Q: The target is the bacterial twitching motility protein PilT: MLLLDTHVLVWLDEGSHRLGANALQAIIESLPAGQLGVATISFWEIAMLIEKNRLTMQTALDVWRSDLLQAGLVEFPLQGTTALRAGQLQMFHGDPADRIIVATAIENGATLVTADEKILSWVPLQQKIDARL

The starting nanobody is: EVQLVESGGGLVQPGGSLTLSCAASGFTFSNYILAWYRQAPGKKRELVAYINSDGYTDYMKSVKGRFTISRDNAKNSVYLQMNSLRAEDTAVYYCAAFHFRLGAVYWGQGTLVTVSS

Predicted complex (target, then binder):
Amino acid sequence: MLLLDTHVLVWLDEGSHRLGANALQAIIESLPAGQLGVATISFWEIAMLIEKNRLTMQTALDVWRSDLLQAGLVEFPLQGTTALRAGQLQMFHGDPADRIIVATAIENGATLVTADEKILSWVPLQQKIDARL
Amino acid sequence: EVQLVESGGGLVQPGGSLTLSCAASGFTFSNYILAWYRQAPGKKRELVAYINSDGYTDYMKSVKGRFTISRDNAKNSVYLQMNSLRAEDTAVYYCAAFHFRLGAVYWGQGTLVTVSS
């Protein structure tokens, strides 16, 4: 099971050159198996980026999310236990959304795909892939 | 019927070259990421190279500088030029096509490349 960080979801959808070959291989293998997922908080982050004019999307956001789920993307809802874990991460200096995404990966035994150096350098998360490689 | 058909595999000496071809039928490549994978005996299948719909390419570290992926959307085809071949490049090579929003992944049946003296 892979869990995509918010920026990786956007990179994948856009065909961004920042997405590396190793990460793409894992994603291609995971999607048809029902093993590629995203945290619900990532859709909130994308909505905020659009609202702030930092991301442009030609498809309505609700249609875009629905299409991805129909394509086989799994959405992990925010559970109360996940919220508590996100607040309790030791020595992690990420923002609240990063904390929720990391906690979602841990709670679900998922490998987090990310380019965020704060997450990549955080030792207690062992199941991670650098999205740039 | 959707099909991807690889060709161009064979036996080649170390340092030699081969060109693999993959032709699609039953769908149009134009908006797909196209890739070459390989699987050596007893090993996991691994991504070798990919090319985006805009022509951007990337390669696994061990083949970078030796292999070149290209696409011809008019012929519904993707190619892998393999130069400076080594024994460790021996594998069955698979063509793949991927579309994230459609959730589509198509695979070819593979073509064998053997690098041996």

A: Every structure and every effect on binding described here is computed, not measured in an experiment.

Q: Numbering each chain sequentially, the binder's Y56 in CDR2 rests against target H17 and hydrogen-bonds to its backbone. If the starting design acquires Y56S, which way does predicted binding move?

A: Downward, most likely. Serine only grazes H17, and binder D54 loses its own hydrogen bond to that histidine. The short side chain probably cannot cover H17 as the ring does.

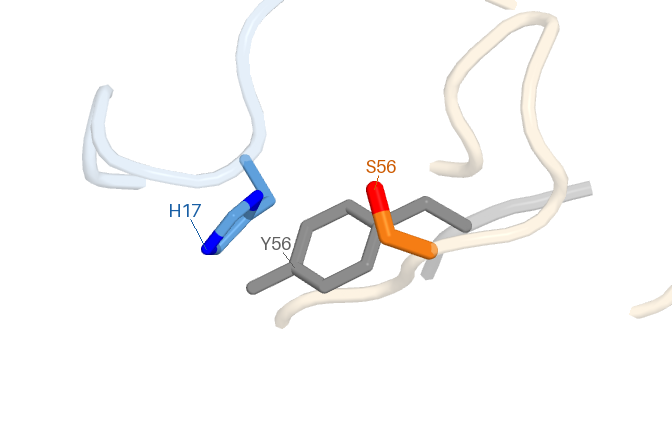
Y56S beside target H17, with the old side chain gray, the new one orange and target residues blue. Here and below, any dashes link polar atoms that lie close in one sampled model; only those that persist from model to model count as bonds in the text.

Q: Does D54E, at the CDR2 aspartate that hydrogen-bonds to target H17, weaken the modelled interaction?

A: No, it is essentially unaffected, and the start remains the running best. Glutamate finds no steady target contact, which suggests that the bond to H17 contributes little.

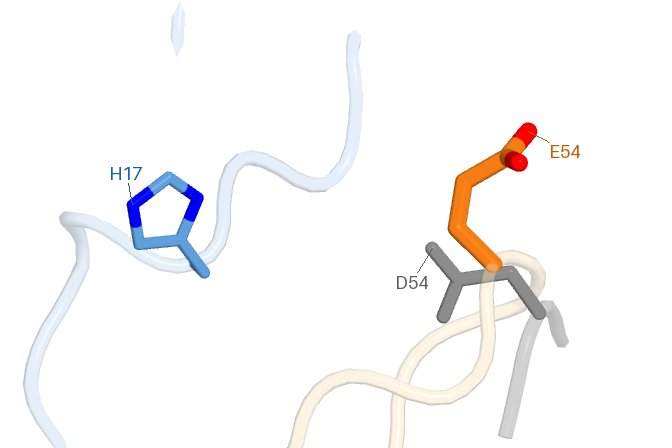
D54E near target H17.

Q: In CDR3, F100 nestles among target L9, L12, D13, L31 and L68. Should I expect a boost from Y56A/F100L, which also replaces the tyrosine at target H17?

A: No, expect a steep decline. Leucine no longer reaches L9 or L31, and alanine touches H17 without the backbone hydrogen bond. Both lost rings may matter, but their effects cannot be separated here.

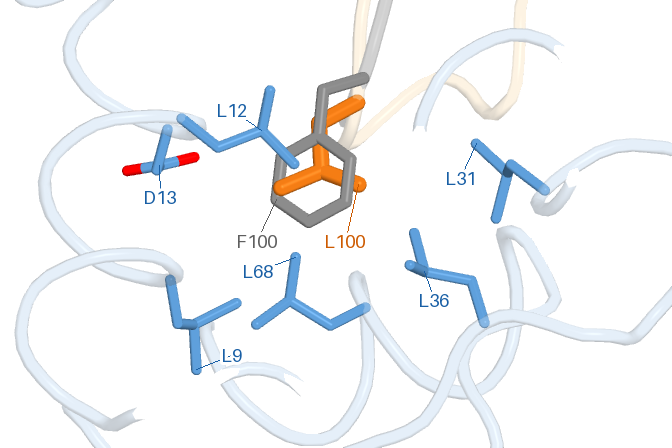
F100L among target L9, L12, D13, L31 and L68.

Q: V105 in CDR3 leans on target P32. Is the V105W variant predicted to bind worse?

A: Yes, worse. Tryptophan meets target L31 instead, and binder D54 and Y56 lose their hydrogen bonds to target H17. The extra bulk may shift how the whole nanobody sits.

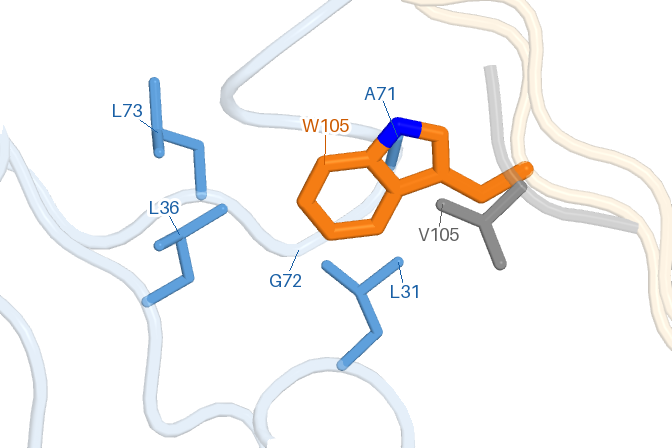
V105W near target L31, L36 and A71, with the old binder laid onto the new pose.

Q: D58 in CDR2 lies against target A21. Suppose the running best acquires D58F: where does binding go?

A: Sharply downward, by prediction. Phenylalanine still touches A21, but binder Y50 loses its hydrogen bond to target L19, and binder D54 and Y56 lose theirs to target H17. A large ring here probably disturbs the seating of CDR2.

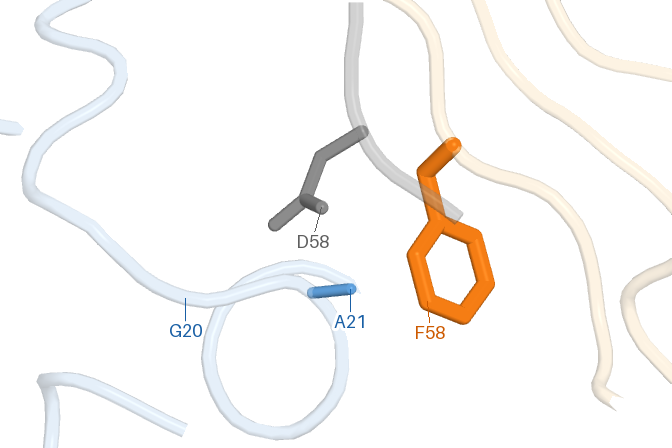
D58F beside target G20 and A21.

Q: S53 in CDR2 has no lasting contact with the target. Does S53W weaken the interaction?

A: No, the predicted interaction tightens, and S53W joins the running best. Tryptophan lies against target E14 and G15, where a helix gives way to a loop. Its broad ring plausibly covers surface that serine cannot reach, helped by glycine's lack of a side chain.

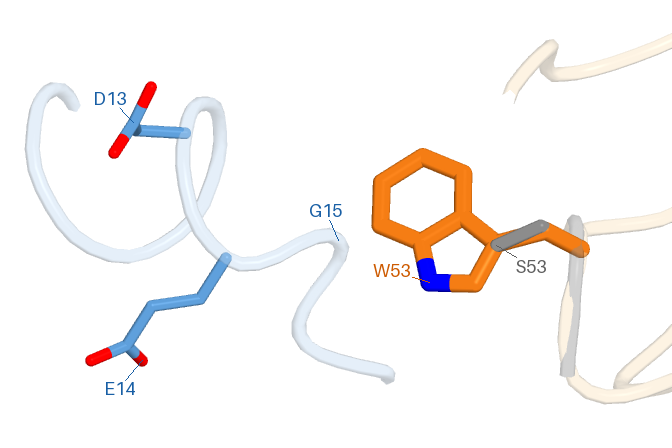
S53W alongside target D13, E14 and G15.

Q: I33 in CDR1 touches target L24. Should I expect I33W to boost binding?

A: No, expect a decline. Tryptophan keeps L24 and adds target G15 and L19, but binder Y37 parts from target Q25 and binder F98 from target L12. Making room for the double ring may cost more than its new contacts return.

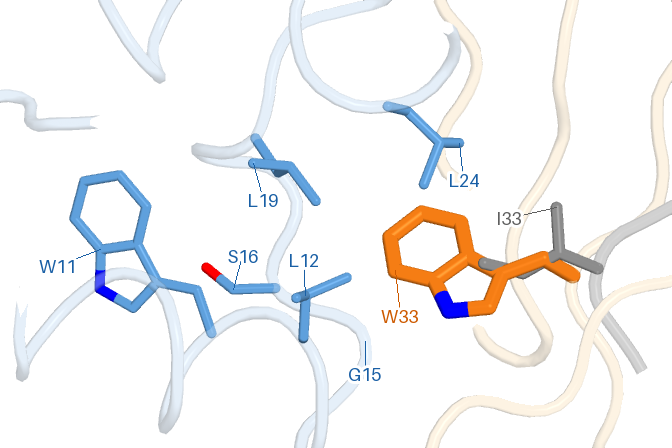
I33W amid target L12, G15, L19 and L24.

Q: Is the I33E variant, with an acid replacing that same isoleucine at target L24, going to bind worse?

A: Yes, far worse in the prediction. Glutamate only brushes target L12, G15 and L24, and binder Y50 loses its hydrogen bond to target L19. A charge is probably costly to bury beside these leucines.

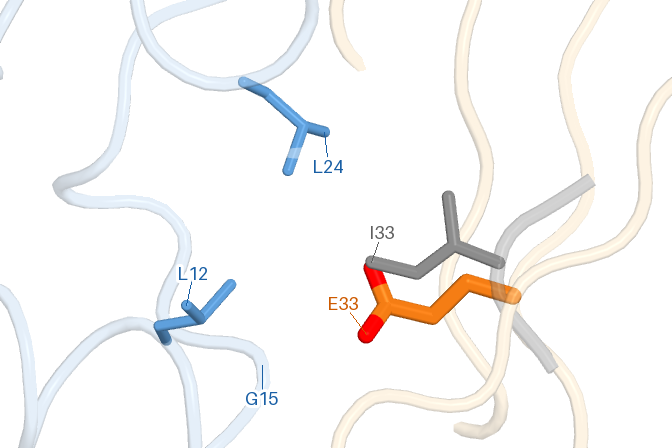
I33E near target L12, G15 and L24.

Q: Binder W53 covers target E14 and G15. R101 in CDR3 forms a salt bridge with target D13 and a hydrogen bond with target T59. Which direction would binding take with W53R/R101W?

A: Steeply downward, the prediction says. No reliable bound arrangement emerges, so there are no new contacts to read. Losing the ring at 53, the salt bridge at 101, or both could be responsible.

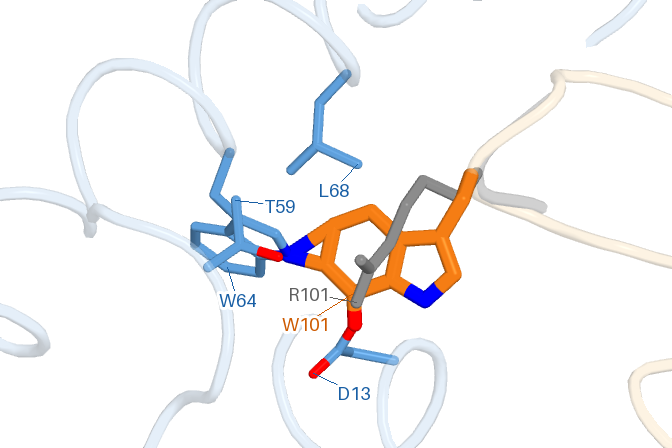
R101W with target D13, T59, W64 and L68.

Q: Binder Y56 now simply rests on target H17, while F98 in CDR3 contacts target L12, L24, I28 and L31. Does Y56T/F98W weaken the interaction?

A: Yes, it greatly weakens the modelled interaction. Threonine still touches H17, tryptophan trades L31 for target I27, and binder V105 leaves target P32. The larger ring may fit this hydrophobic face poorly, though Y56T could share the blame.

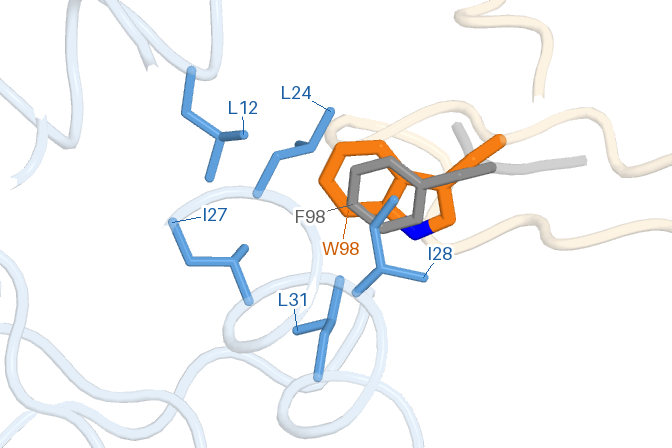
F98W against target L12, L24, I27, I28 and L31.

Q: With W53 now in the binder, should I expect a boost from Y56S, again replacing the ring against target H17?

A: No, expect a decline again. Serine stays in contact with H17, but binder D54 loses its bond to that residue and binder F98 leaves target L12. Two declines with serine suggest that the tyrosine ring helps seat the binder.

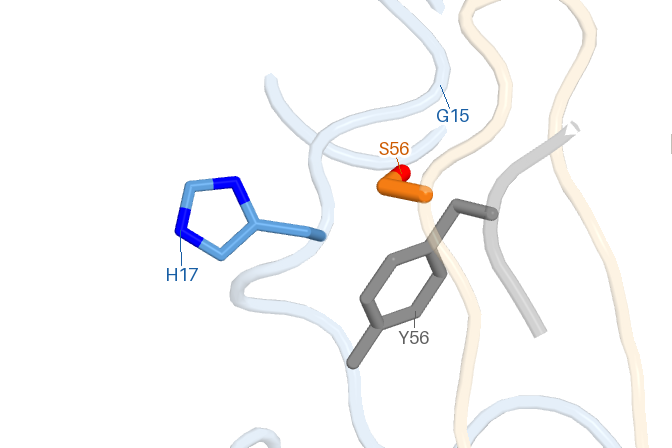
Y56S near target G15 and H17.

Q: R101L alone replaces the arginine that pairs with target D13 and bonds to target T59. Is this variant going to bind worse?

A: Yes, it is predicted to be far worse, and the binder cannot be placed with confidence. Leucine can form neither a salt bridge nor a side-chain hydrogen bond, so arginine's polar contacts probably serve as an anchor.

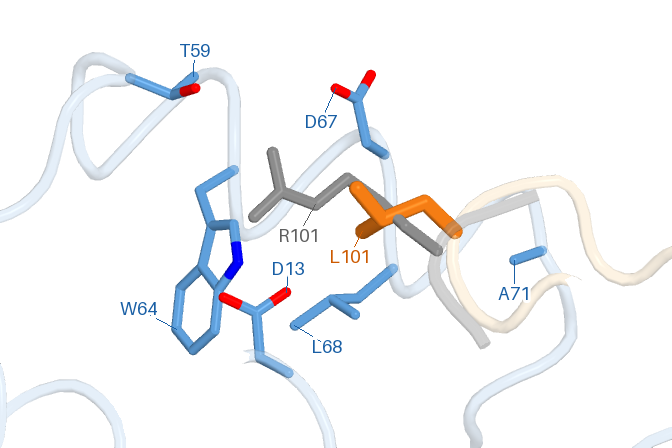
R101L with target D13, T59, W64 and L68.

Q: Binder F100 still sits among target L9, L12, D13, L31 and L68. If the running best acquires F100E, which way does binding move?

A: Far downward, according to the prediction, which yields no trustworthy pose. Glutamate would bring a negative charge into a leucine-lined pocket next to acidic D13, probably a mismatch on both counts.

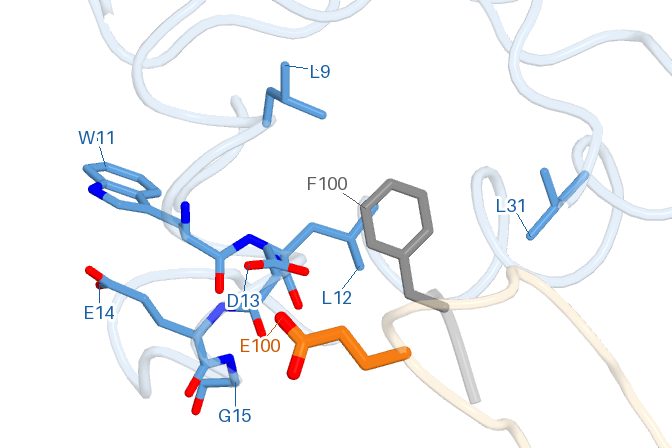
F100E laid onto the earlier design's pose, near target L9, L12, D13 and L31.

Q: Binder D54 touches target H17 and hydrogen-bonds to it. Does reversing its charge with D54K weaken the interaction?

A: No, the computed interaction tightens, and the running best now carries S53W/D54K. Lysine gives up H17 and bonds to the backbone of target E14, while binder W53 extends to target D13 and binder N52 settles against target G15. A long, positive side chain plausibly suits this acidic stretch better than aspartate or glutamate does.

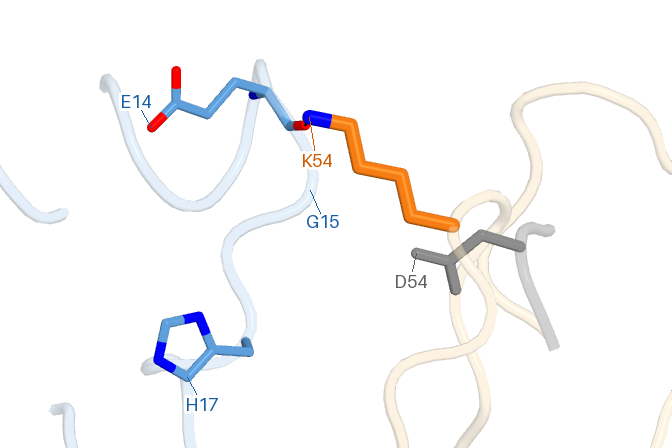
D54K beside target E14, G15 and H17.

Q: Y59 in CDR2 only skims target A21, and binder F100 currently contacts target L9, L12, D13 and L68. Should I expect Y59P/F100W to boost binding?

A: No, expect a large decline. Tryptophan adds target L31 and a hydrogen bond to D13, but proline makes no steady contact. Binder L47 loses its backbone hydrogen bond to target Q25, and binder F98 leaves target L24 and I27. Proline may distort the backbone, or tryptophan may crowd the pocket; this pair cannot tell us which.

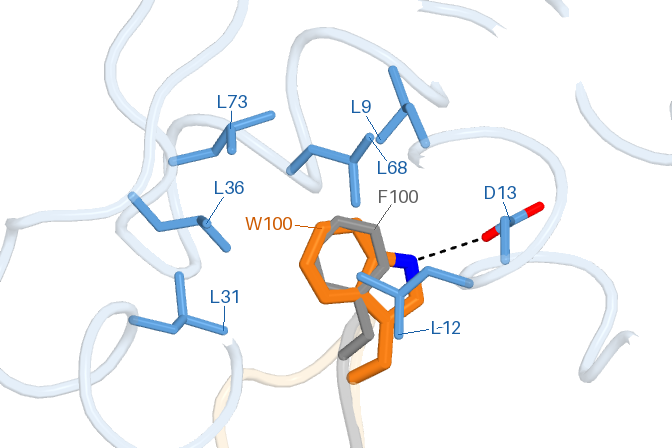
F100W among target L9, L12, D13, L31 and L68.

Q: In CDR1, N31 has no stable target contact and I33 touches target L24. Is the N31T/I33Y variant going to bind worse?

A: No, it is predicted to bind better, and both replacements enter the running best. Tyrosine fits against target L12, L19 and L24 and hydrogen-bonds to the L12 backbone, while threonine has no steady partner. A ring slimmer than tryptophan, with an uncharged polar tip, may be what suits this site, although no variant tests I33Y alone.

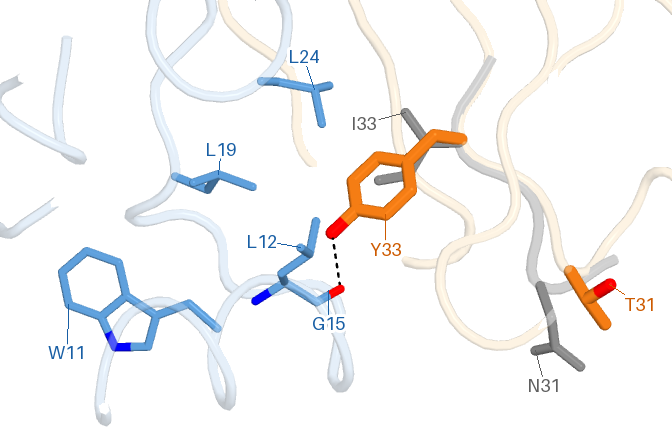
N31T/I33Y with target L12, G15, L19 and L24.

Q: Binder D58 now lies against target G20 and A21 and hydrogen-bonds to the A21 backbone. Where would D58T take predicted binding?

A: Downward, most likely, so aspartate stays. Threonine touches both residues but loses the hydrogen bond, and binder Y33 slips off target L19. Aspartate's carboxylate probably suits the exposed backbone at the start of this target helix.

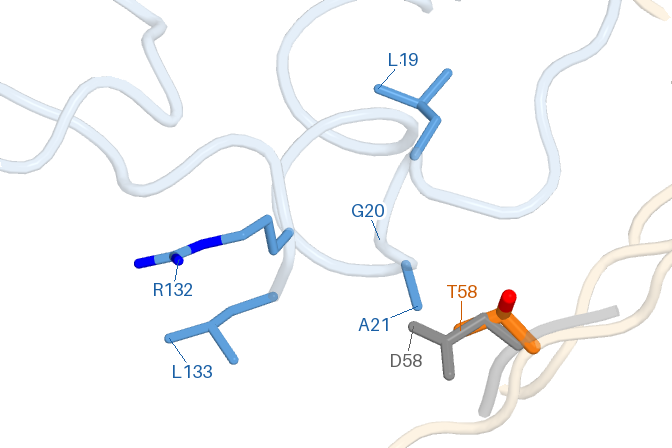
D58T beside target L19, G20 and A21.

Q: Which design ranks best overall?

A: The one carrying N31T/I33Y/S53W/D54K, which is predicted to bind far better than the start, with a confidently modelled interface.

Its sequence is: EVQLVESGGGLVQPGGSLTLSCAASGFTFSTYYLAWYRQAPGKKRELVAYINWKGYTDYMKSVKGRFTISRDNAKNSVYLQMNSLRAEDTAVYYCAAFHFRLGAVYWGQGTLVTVSS

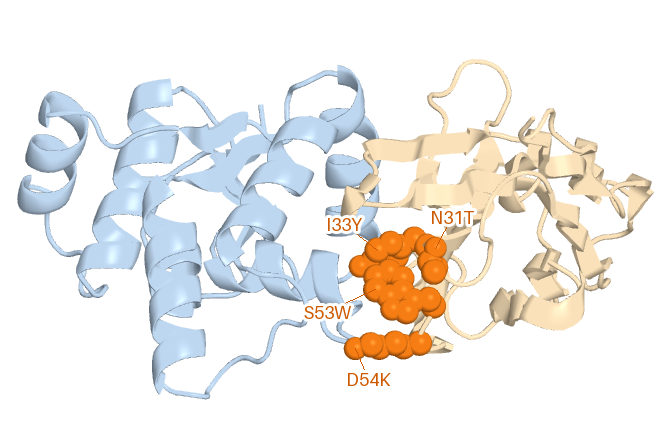
The whole final complex, with the target pale blue, the binder pale orange and the side chains of N31T/I33Y/S53W/D54K as orange spheres.

Q: What does this target want from a binder?

A: The predictions favor aromatic side chains on its hydrophobic helices: binder F100 among target L9, L12, L31 and L68, binder F98 on target L24, I27, I28 and L31, and binder Y33 between target L12, L19 and L24. Around the target's acidic D13 and E14, they favor positive side chains at binder positions 101 and 54, with a broad ring at 53.

Along the target stretch from G15 to A21, they favor keeping binder Y56 against target H17 and binder D58 at the backbone of target A21. Binder Y50, N52 and framework L47 add hydrogen bonds, though no variant tests them.

The predictions disfavor acids at binder positions 33 and 100, tryptophan at 33 or 105, phenylalanine or threonine at 58, serine at 56, and loss of the arginine at 101. Tryptophan at 98 or 100 is also suspect, though each appears only in a pair. Extra bulk seems to pay only where it reaches new surface without unseating its neighbors.